Side-chain substitutions in a minibinder against a thermonuclease family protein

The target was a thermonuclease family protein from Sphingomonadaceae, and the sequence used may represent a single domain of it. The binder was a helical minibinder of 65 residues.

Target sequence: MSSCHAIDGDTLRCGEERIRLVGIDAPELPGHCRPGRMCAPGDPYAATSGLSDMVRSTMPIQRYGVDKYGRTIAALEGTQGDLSCAQLRDGNAIYKPQWDDRLHVARTCPGAMKV

Starting binder sequence: MTQDDVVKEFLQVALNLTPEQFSEYIRNYKREHGKEEIAKKRDGLIEVFSLRFGKENLEEFKKIL

Folding the sequences together gives this model.
């Protein structure tokens, strides 16, 4: 997967494709936390910057499906390993088991599963 | 219900509990749903416990299934 840049702490744009990182929820940018939703705590700008710093020019990808917003749900391998795992370790996201397709996060980095 | 589905369901519960609290939750689940329901979910429940809590108390946990 090439030509990626972080949109927020759990979403990237790679050419024409939007990638939603599997199994995690990052803090929303201002005005993007929908009413009635339990949005992840933390600094959305730090989460976005942290993700951006780990993007490589070409990243291995595993795709799991497409969500109702047209985003590809996937795992990506960045400079610090799996991007979902790295965001959890850095405190830039929380673990969401219901969003963890094929238990990718749980089986890759069980020690990073924090809510 | 697949093993992945079982793990997703019970991992959500286990993430907020100690090993002892999770074991009690499973005892209550067994009481409410019966032995056959637990037997169907056995492999998933073992995986949940292993992923969340590791191996240390796993054999004791298996005894309540």
């Amino acid at each position: 997967m090439s030509s990626c840049h972080a949109i927020d702490g759990d979403t990237l744009r790679c050419g024409e494709e939007r990638i939603r990182l599997v199994g995690i929820d990052a803090p929303e940018l201002p005005g993007h936390c929908r009413p009635g939703r339990m949005c992840a705590p933390g600094d959305p700008y730090a989460a976005t910057s942290g993700l951006s710093d780990m993007v490589r020019s070409t990243m291995p990808i595993q795709r799991y499906g497409v969500d109702k917003y047209g985003r590809t749900i996937a795992a990506l391998e960045g400079t610090q390993g799996d991007l979902s795992c790295a965001q959890l370790r850095d405190g830039n996201a929380i673990y969401k088991p219901q969003w963890d397709d094929r238990l990718h996060v749980a089986r890759t980095c069980p020690g990073a599963m924090k809510v | 219900m697949t093993q992945d589905d079982v793990v997703k369901e019970f991992l959500q519960v286990a993430l907020n509990l100690t090993p002892e609290q999770f074991s009690e939750y499973i005892r209550n689940y067994k009481r409410e749903h019966g032995k056959e329901e637990i037997a169907k979910k056995r492999d998933g429940l073992i995986e949940v416990f292993s992923l969340r809590f590791g191996k240390e108390n796993l054999e004791e946990f298996k005894k309540i299934l």

The site lay near the target's C terminus, on a short helix and the loops flanking it. It offered nonpolar surface at Tyr95, Pro97, Leu103, Ala106, Pro110 and Met113, negative charge at Asp100 and Asp101, and positive charge at Arg102, Arg107 and Lys114. All structures and binding outcomes here came from computed predictions, and none was measured.

In the starting model, binder helix 1 ran along the loops. Its Asp4 formed salt bridges with target Arg102 and Arg107 and, with Val7 and Lys8, rested against Leu103. Further along, binder Leu11, Gln12 and Leu15 covered the patch around target Tyr95, Pro97 and Met113. From helix 3, binder Glu47 paired with target Arg107, and Leu51 lay against Ala106. Each mutant was made from, and compared with, the best design up to that point, called the working design.

The predicted outcome of L15M for engagement of the target was a large loss. In helix 1, Leu15 had touched target Tyr95, Pro97, Met113 and Val115, whereas methionine held only Tyr95 and Met113. Binder Leu11 picked up Pro97, but Asp4 lost its salt bridge to target Arg102. Both side chains are nonpolar, so the branched tip of leucine probably fitted the patch better than a flexible, unbranched chain. Leu15 was retained.

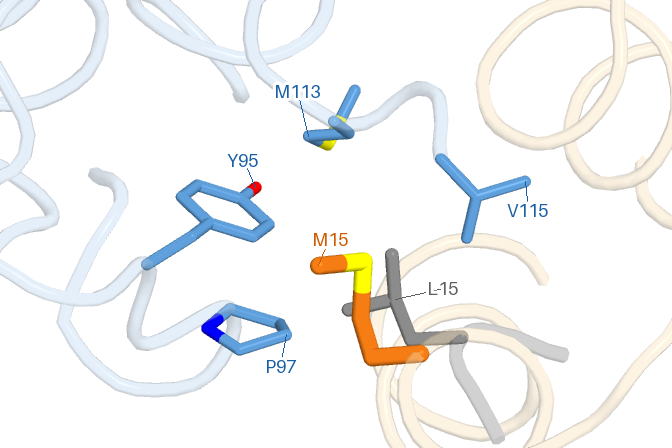
L15M beside target Tyr95, Pro97, Met113 and Val115, with the old side chain gray, the new one orange and target residues blue. Here and below, any dashes link polar atoms that lie close in one sampled model; the text follows the consensus of the predictions, so the two can differ.

Q12P, also in helix 1, was predicted to destabilize the complex. Proline touched target Pro97 just as glutamine had, but binder Leu15 lost Val115, and binder Arg52 came up against the like-charged target Lys114. Proline lacks the backbone NH needed for helical hydrogen bonding, so it may have strained the helix and shifted its neighbors. The mutation was set aside.

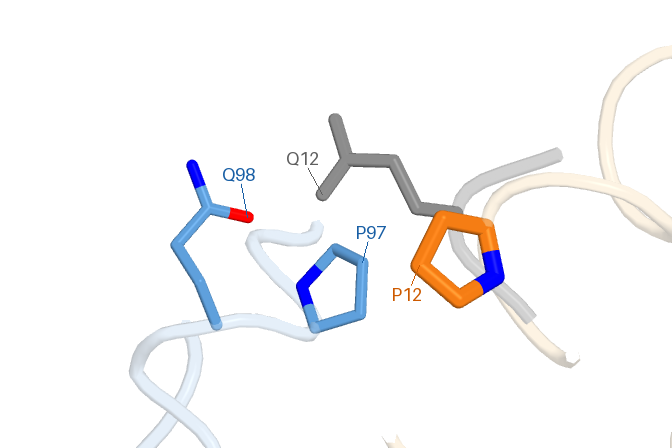
Q12P with target Pro97 and Gln98.

V7L was expected to weaken binding. Valine had rested on target Leu103 from helix 1, yet the larger leucine found no lasting contact. Binder Asp4 lost Arg102, Leu103 and Arg107 and moved near the negative Asp101 of the target, while binder Lys8 gained Pro97 and Gln98. The extra bulk seems to have displaced this end of the helix, and Val7 stayed.

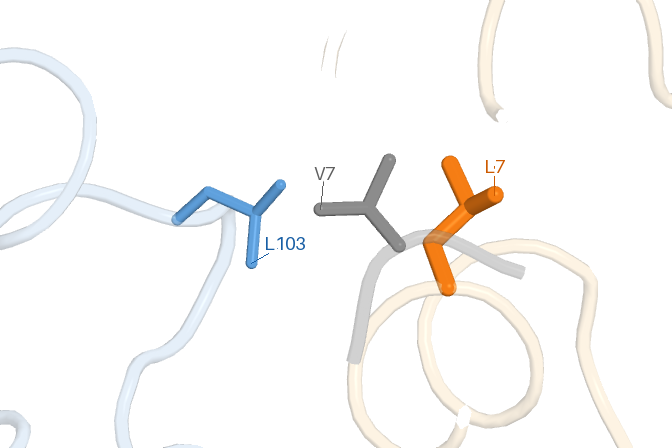
V7L with target Leu103.

Against the target, the E47Q mutant was predicted to perform far worse than the working design. The helix 3 salt bridge to target Arg107 gave way to glancing contact with Leu103 and Arg107, and binder Asp4 lost its pairing with Arg102. Glutamine has nearly the shape of glutamate but is neutral, which suggested that the charge was what mattered. Glu47 was kept.

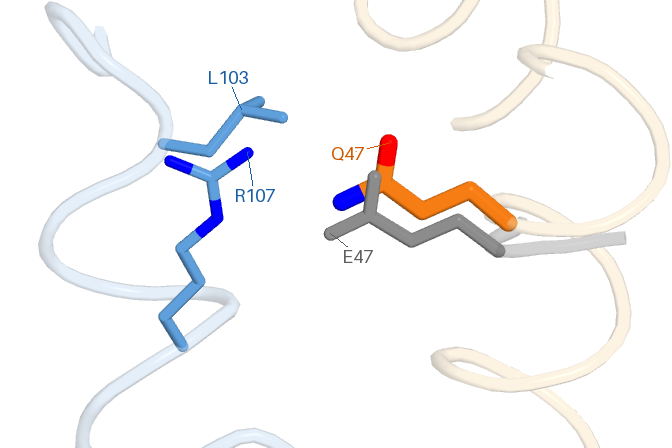
E47Q with target Leu103 and Arg107.

With R52M applied, predicted binding was enhanced. Arginine at this helix 3 position had only grazed target Met113, while methionine settled against both Met113 and Lys114. Binder Leu11 gained Pro97, and Leu15 gave up Val115. A neutral, nonpolar chain can lie along the hydrocarbon part of a lysine without repelling its charge, a plausible source of the gain. This mutant became the working design.

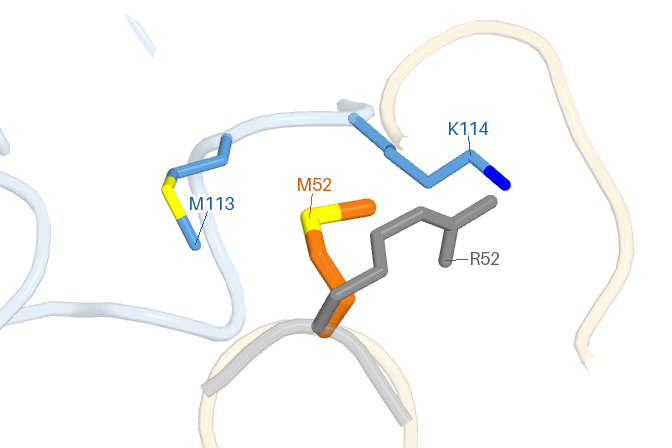
R52M with target Met113 and Lys114.

The computed outcome of E47K was a large loss of engagement. Where glutamate had paired with target Arg107, lysine placed one positive charge beside another, and binder Leu51 lost a contact with target Pro110. Attraction had presumably turned into repulsion, and the mutation was discarded.

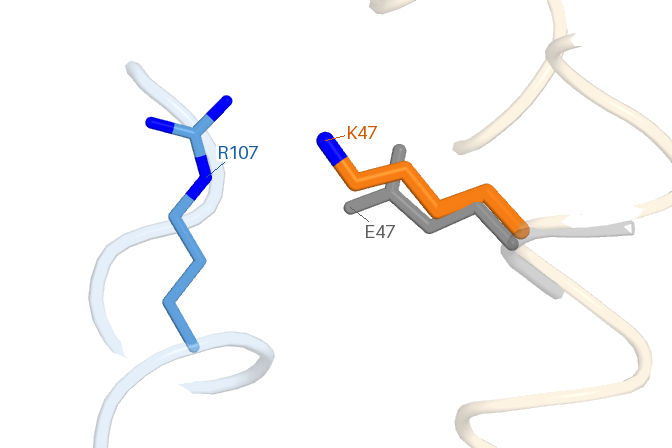
E47K with target Arg107.

D4I and L15D, made together in helix 1, were predicted to destabilize the complex severely. The mutant could not be placed on the target with confidence, so its contacts were unknown. Asp4 had been touching target Leu103 and pairing with Arg107, a pairing isoleucine cannot make. Leu15 had covered Tyr95, Pro97 and Met113, where a charged aspartate would be costly to bury. Either mutation could have been responsible, and neither was kept.

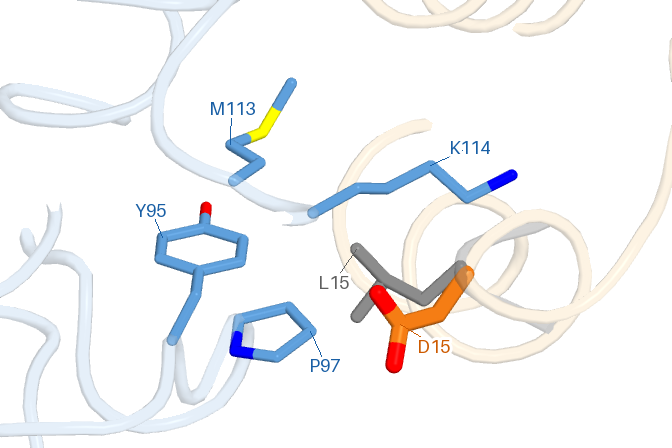
L15D, with the mutant laid onto the earlier design's pose, beside target Tyr95, Pro97, Met113 and Lys114.

D4E was expected to improve binding. Aspartate had touched target Leu103 and paired with Arg107. Glutamate kept Leu103 but turned to Arg102, lying against it, forming a salt bridge and accepting a hydrogen bond from its backbone. The added methylene group apparently gave the carboxylate enough reach into the loop to outweigh its closeness to the negative Asp101. The working design now carried D4E and R52M.

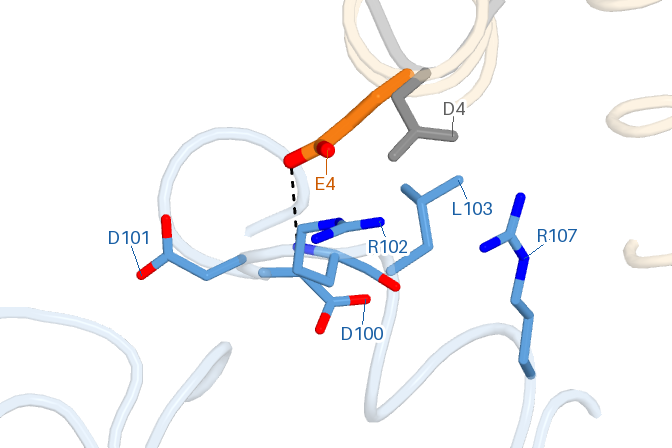
D4E with target Asp100, Asp101, Arg102, Leu103 and Arg107.

The double mutant E47R, L51E was predicted to perform far worse than the working design. No reliable model of its complex emerged. Arginine replaced the acidic partner of target Arg107, and glutamate replaced a leucine that had sat on the nonpolar Ala106 and Pro110. Both helix 3 mutations looked chemically unfavorable, but their effects could not be separated, and both were dropped.

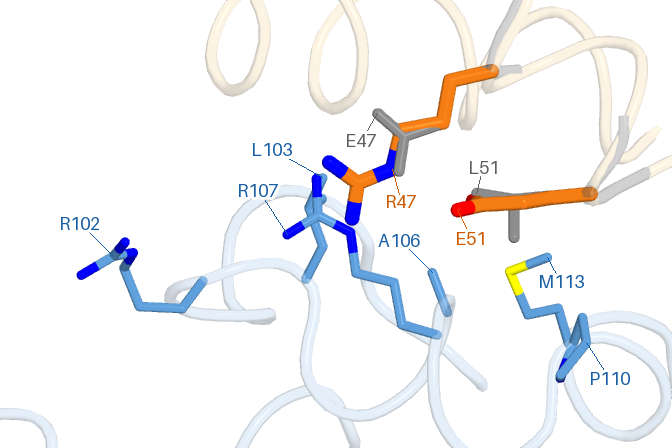
E47R and L51E, with the mutant laid onto the earlier design's pose, beside target Arg102, Leu103, Ala106, Arg107, Pro110 and Met113.

With E47G and F53Y applied to helix 3, predicted binding was greatly reduced. Glycine left target Arg107 without its salt bridge, while tyrosine at binder position 53 merely brushed Lys114, as phenylalanine had. Given the earlier single mutants, the missing carboxylate was the likelier cause, although F53Y was not tested alone. The working design was unchanged.

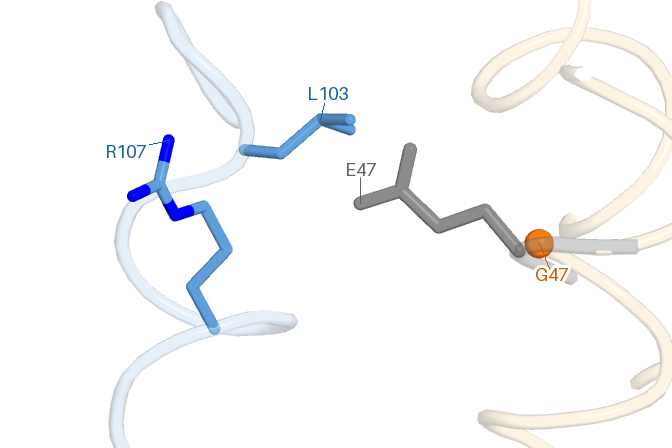
E47G with target Leu103 and Arg107.

The modelled outcome of L15I was a loss of engagement. Leucine's packing on target Tyr95, Pro97 and Met113 dwindled to faint contact with Tyr95, Met113 and Lys114, although binder Lys8 and Gln12 gained Gln98. Isoleucine has the same volume but branches next to the backbone. As with methionine, the result suggested that this patch needed the shape of leucine as well as its hydrophobicity, and Leu15 remained.

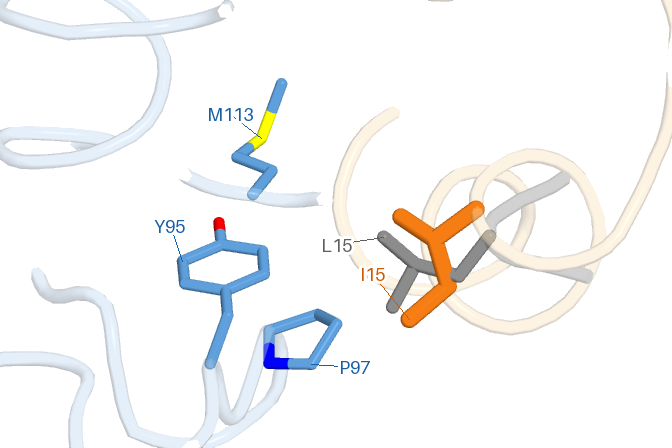
L15I with target Tyr95, Pro97 and Met113.

E47W was predicted to destabilize the complex greatly. Tryptophan lay against target Leu103 and Arg107, and binder Leu51 shifted from Ala106 to Met113. An aromatic ring can interact favorably with arginine, but here it apparently could not stand in for the salt bridge. Glu47 was again retained.

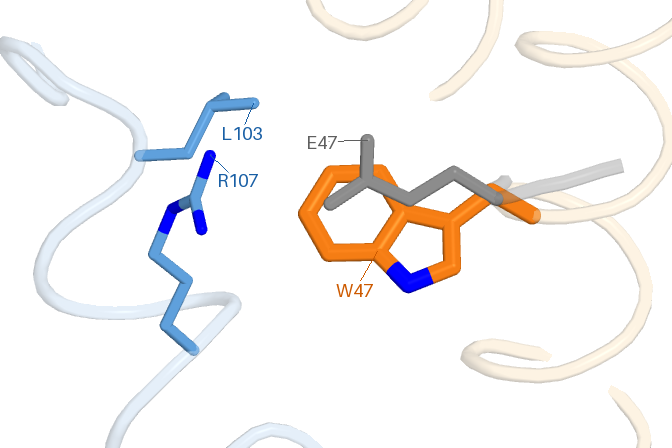
E47W with target Leu103 and Arg107.

P19K and V48A together were expected to improve binding. Neither position, in helix 2 and helix 3 respectively, held a lasting contact with the target before or after. Elsewhere, binder Ala14 gained a backbone hydrogen bond to target Lys114, and Leu51 came to rest on Arg107. A small adjustment of the binder's fold was possible, but the contacts did not reveal the cause or which mutation deserved credit. Both entered the working design.

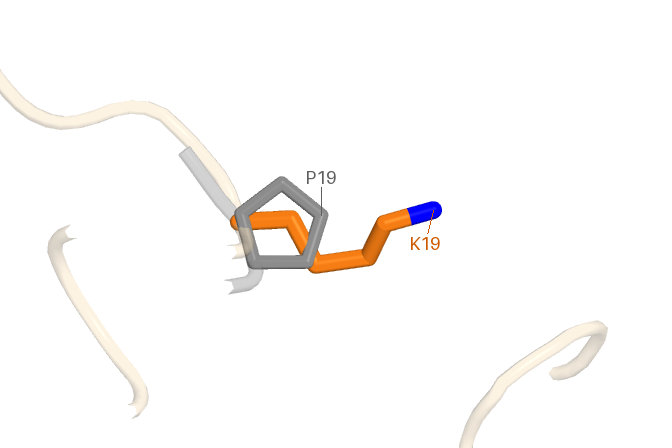
P19K, with no target residue close enough to be drawn.

Against the target, the M52R mutant was predicted to perform worse than the working design. Restoring arginine exchanged the packing on target Met113 and Lys114 for a positive charge close to Lys114. Binder Ala14 lost its backbone hydrogen bond, and Glu4 and Lys8 lost Leu103. The reversal supported the earlier inference that a neutral side chain suited this spot, and Met52 stayed.

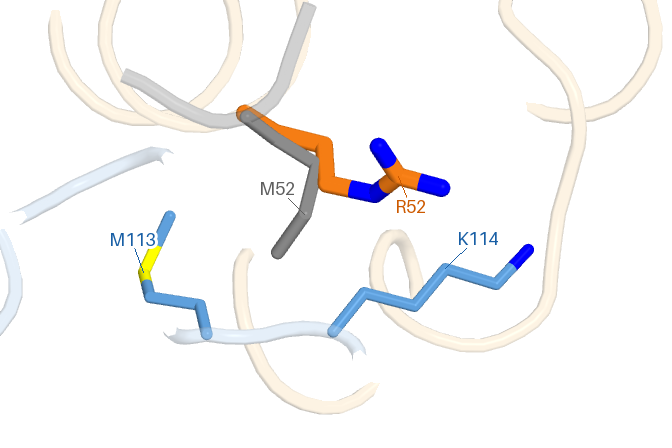
M52R with target Met113 and Lys114.

With L51R applied, predicted binding fell sharply. Arginine still lay against target Ala106 and Arg107, as leucine had, but brought a like charge next to Arg107. Binder Glu47 lost its salt bridge to that residue, Leu11 lost Tyr95, and Glu4 moved away from Asp101. The new charge probably disrupted the neighboring ion pair, so preserved packing was not enough. Leu51 was kept.

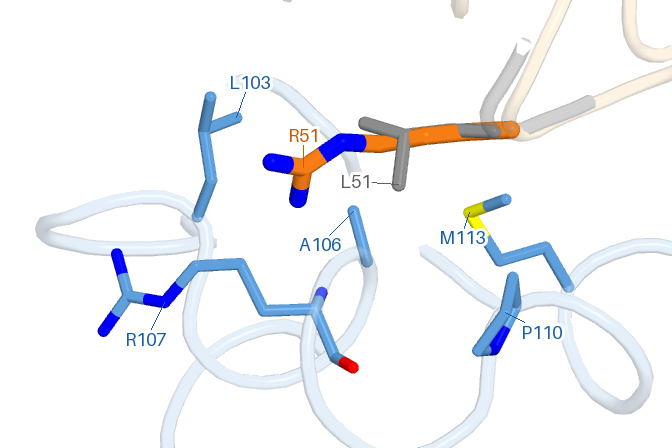
L51R with target Leu103, Ala106, Arg107, Pro110 and Met113.

The predicted outcome of V13I was essentially no change in engagement. Neither valine nor isoleucine at this helix 1 position made a steady contact with the target, which probably explained the tolerance. Binder Leu11 lost Tyr95 without evident cost. The mutation was not carried forward.

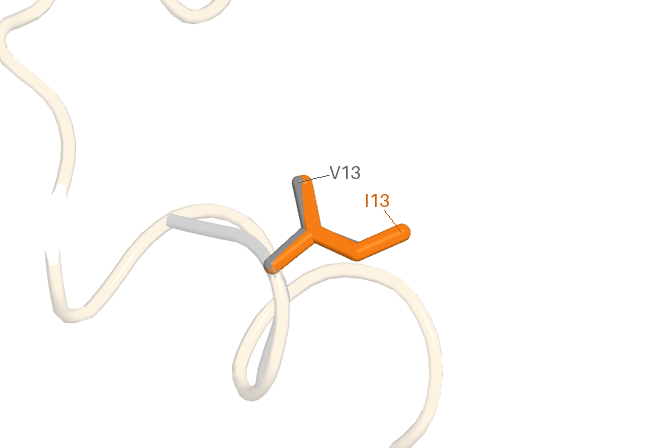
V13I, with no target residue close enough to be drawn.

The best design overall therefore carried D4E, P19K, V48A and R52M. It was predicted to bind far better than the starting design, and its interface was modelled with confidence. In that model, binder Glu4 kept its packing and hydrogen bond at target Arg102, though the salt bridge was no longer evident. Binder Ala14 and Leu17 both formed backbone hydrogen bonds with target Lys114.

Final binder sequence: MTQEDVVKEFLQVALNLTKEQFSEYIRNYKREHGKEEIAKKRDGLIEAFSLMFGKENLEEFKKIL

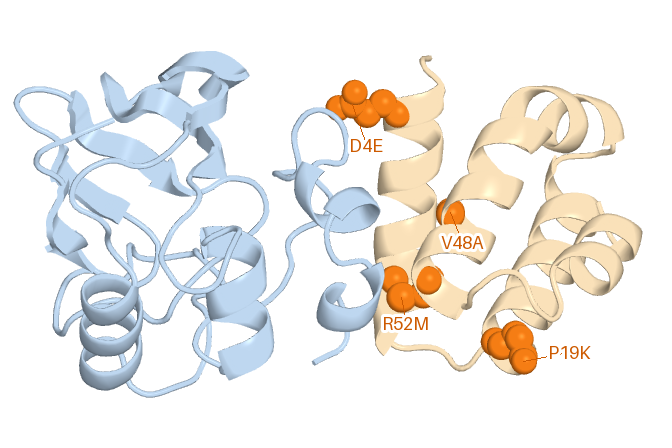
The final complex, with the target pale blue, the binder pale orange and side chains that differ from the start shown as orange spheres.

For this target, the predictions favored acidic side chains facing the arginines and closely fitted nonpolar ones along the rest of the site. Binder position 47 called for glutamate opposite target Arg107, since every mutant lacking it fared far worse. At position 4, glutamate was preferred to aspartate and reached the backbone of target Arg102. Leucine at position 15, alongside Leu11, best covered target Tyr95, Pro97 and Met113. The compact Val7 suited target Leu103, Leu51 suited Ala106 and the flank of Arg107, and Met52 suited Met113 and Lys114. The predictions disfavored positive charge at positions 47, 51 and 52, extra bulk at position 7, a differently shaped side chain at position 15, and proline at position 12 within helix 1.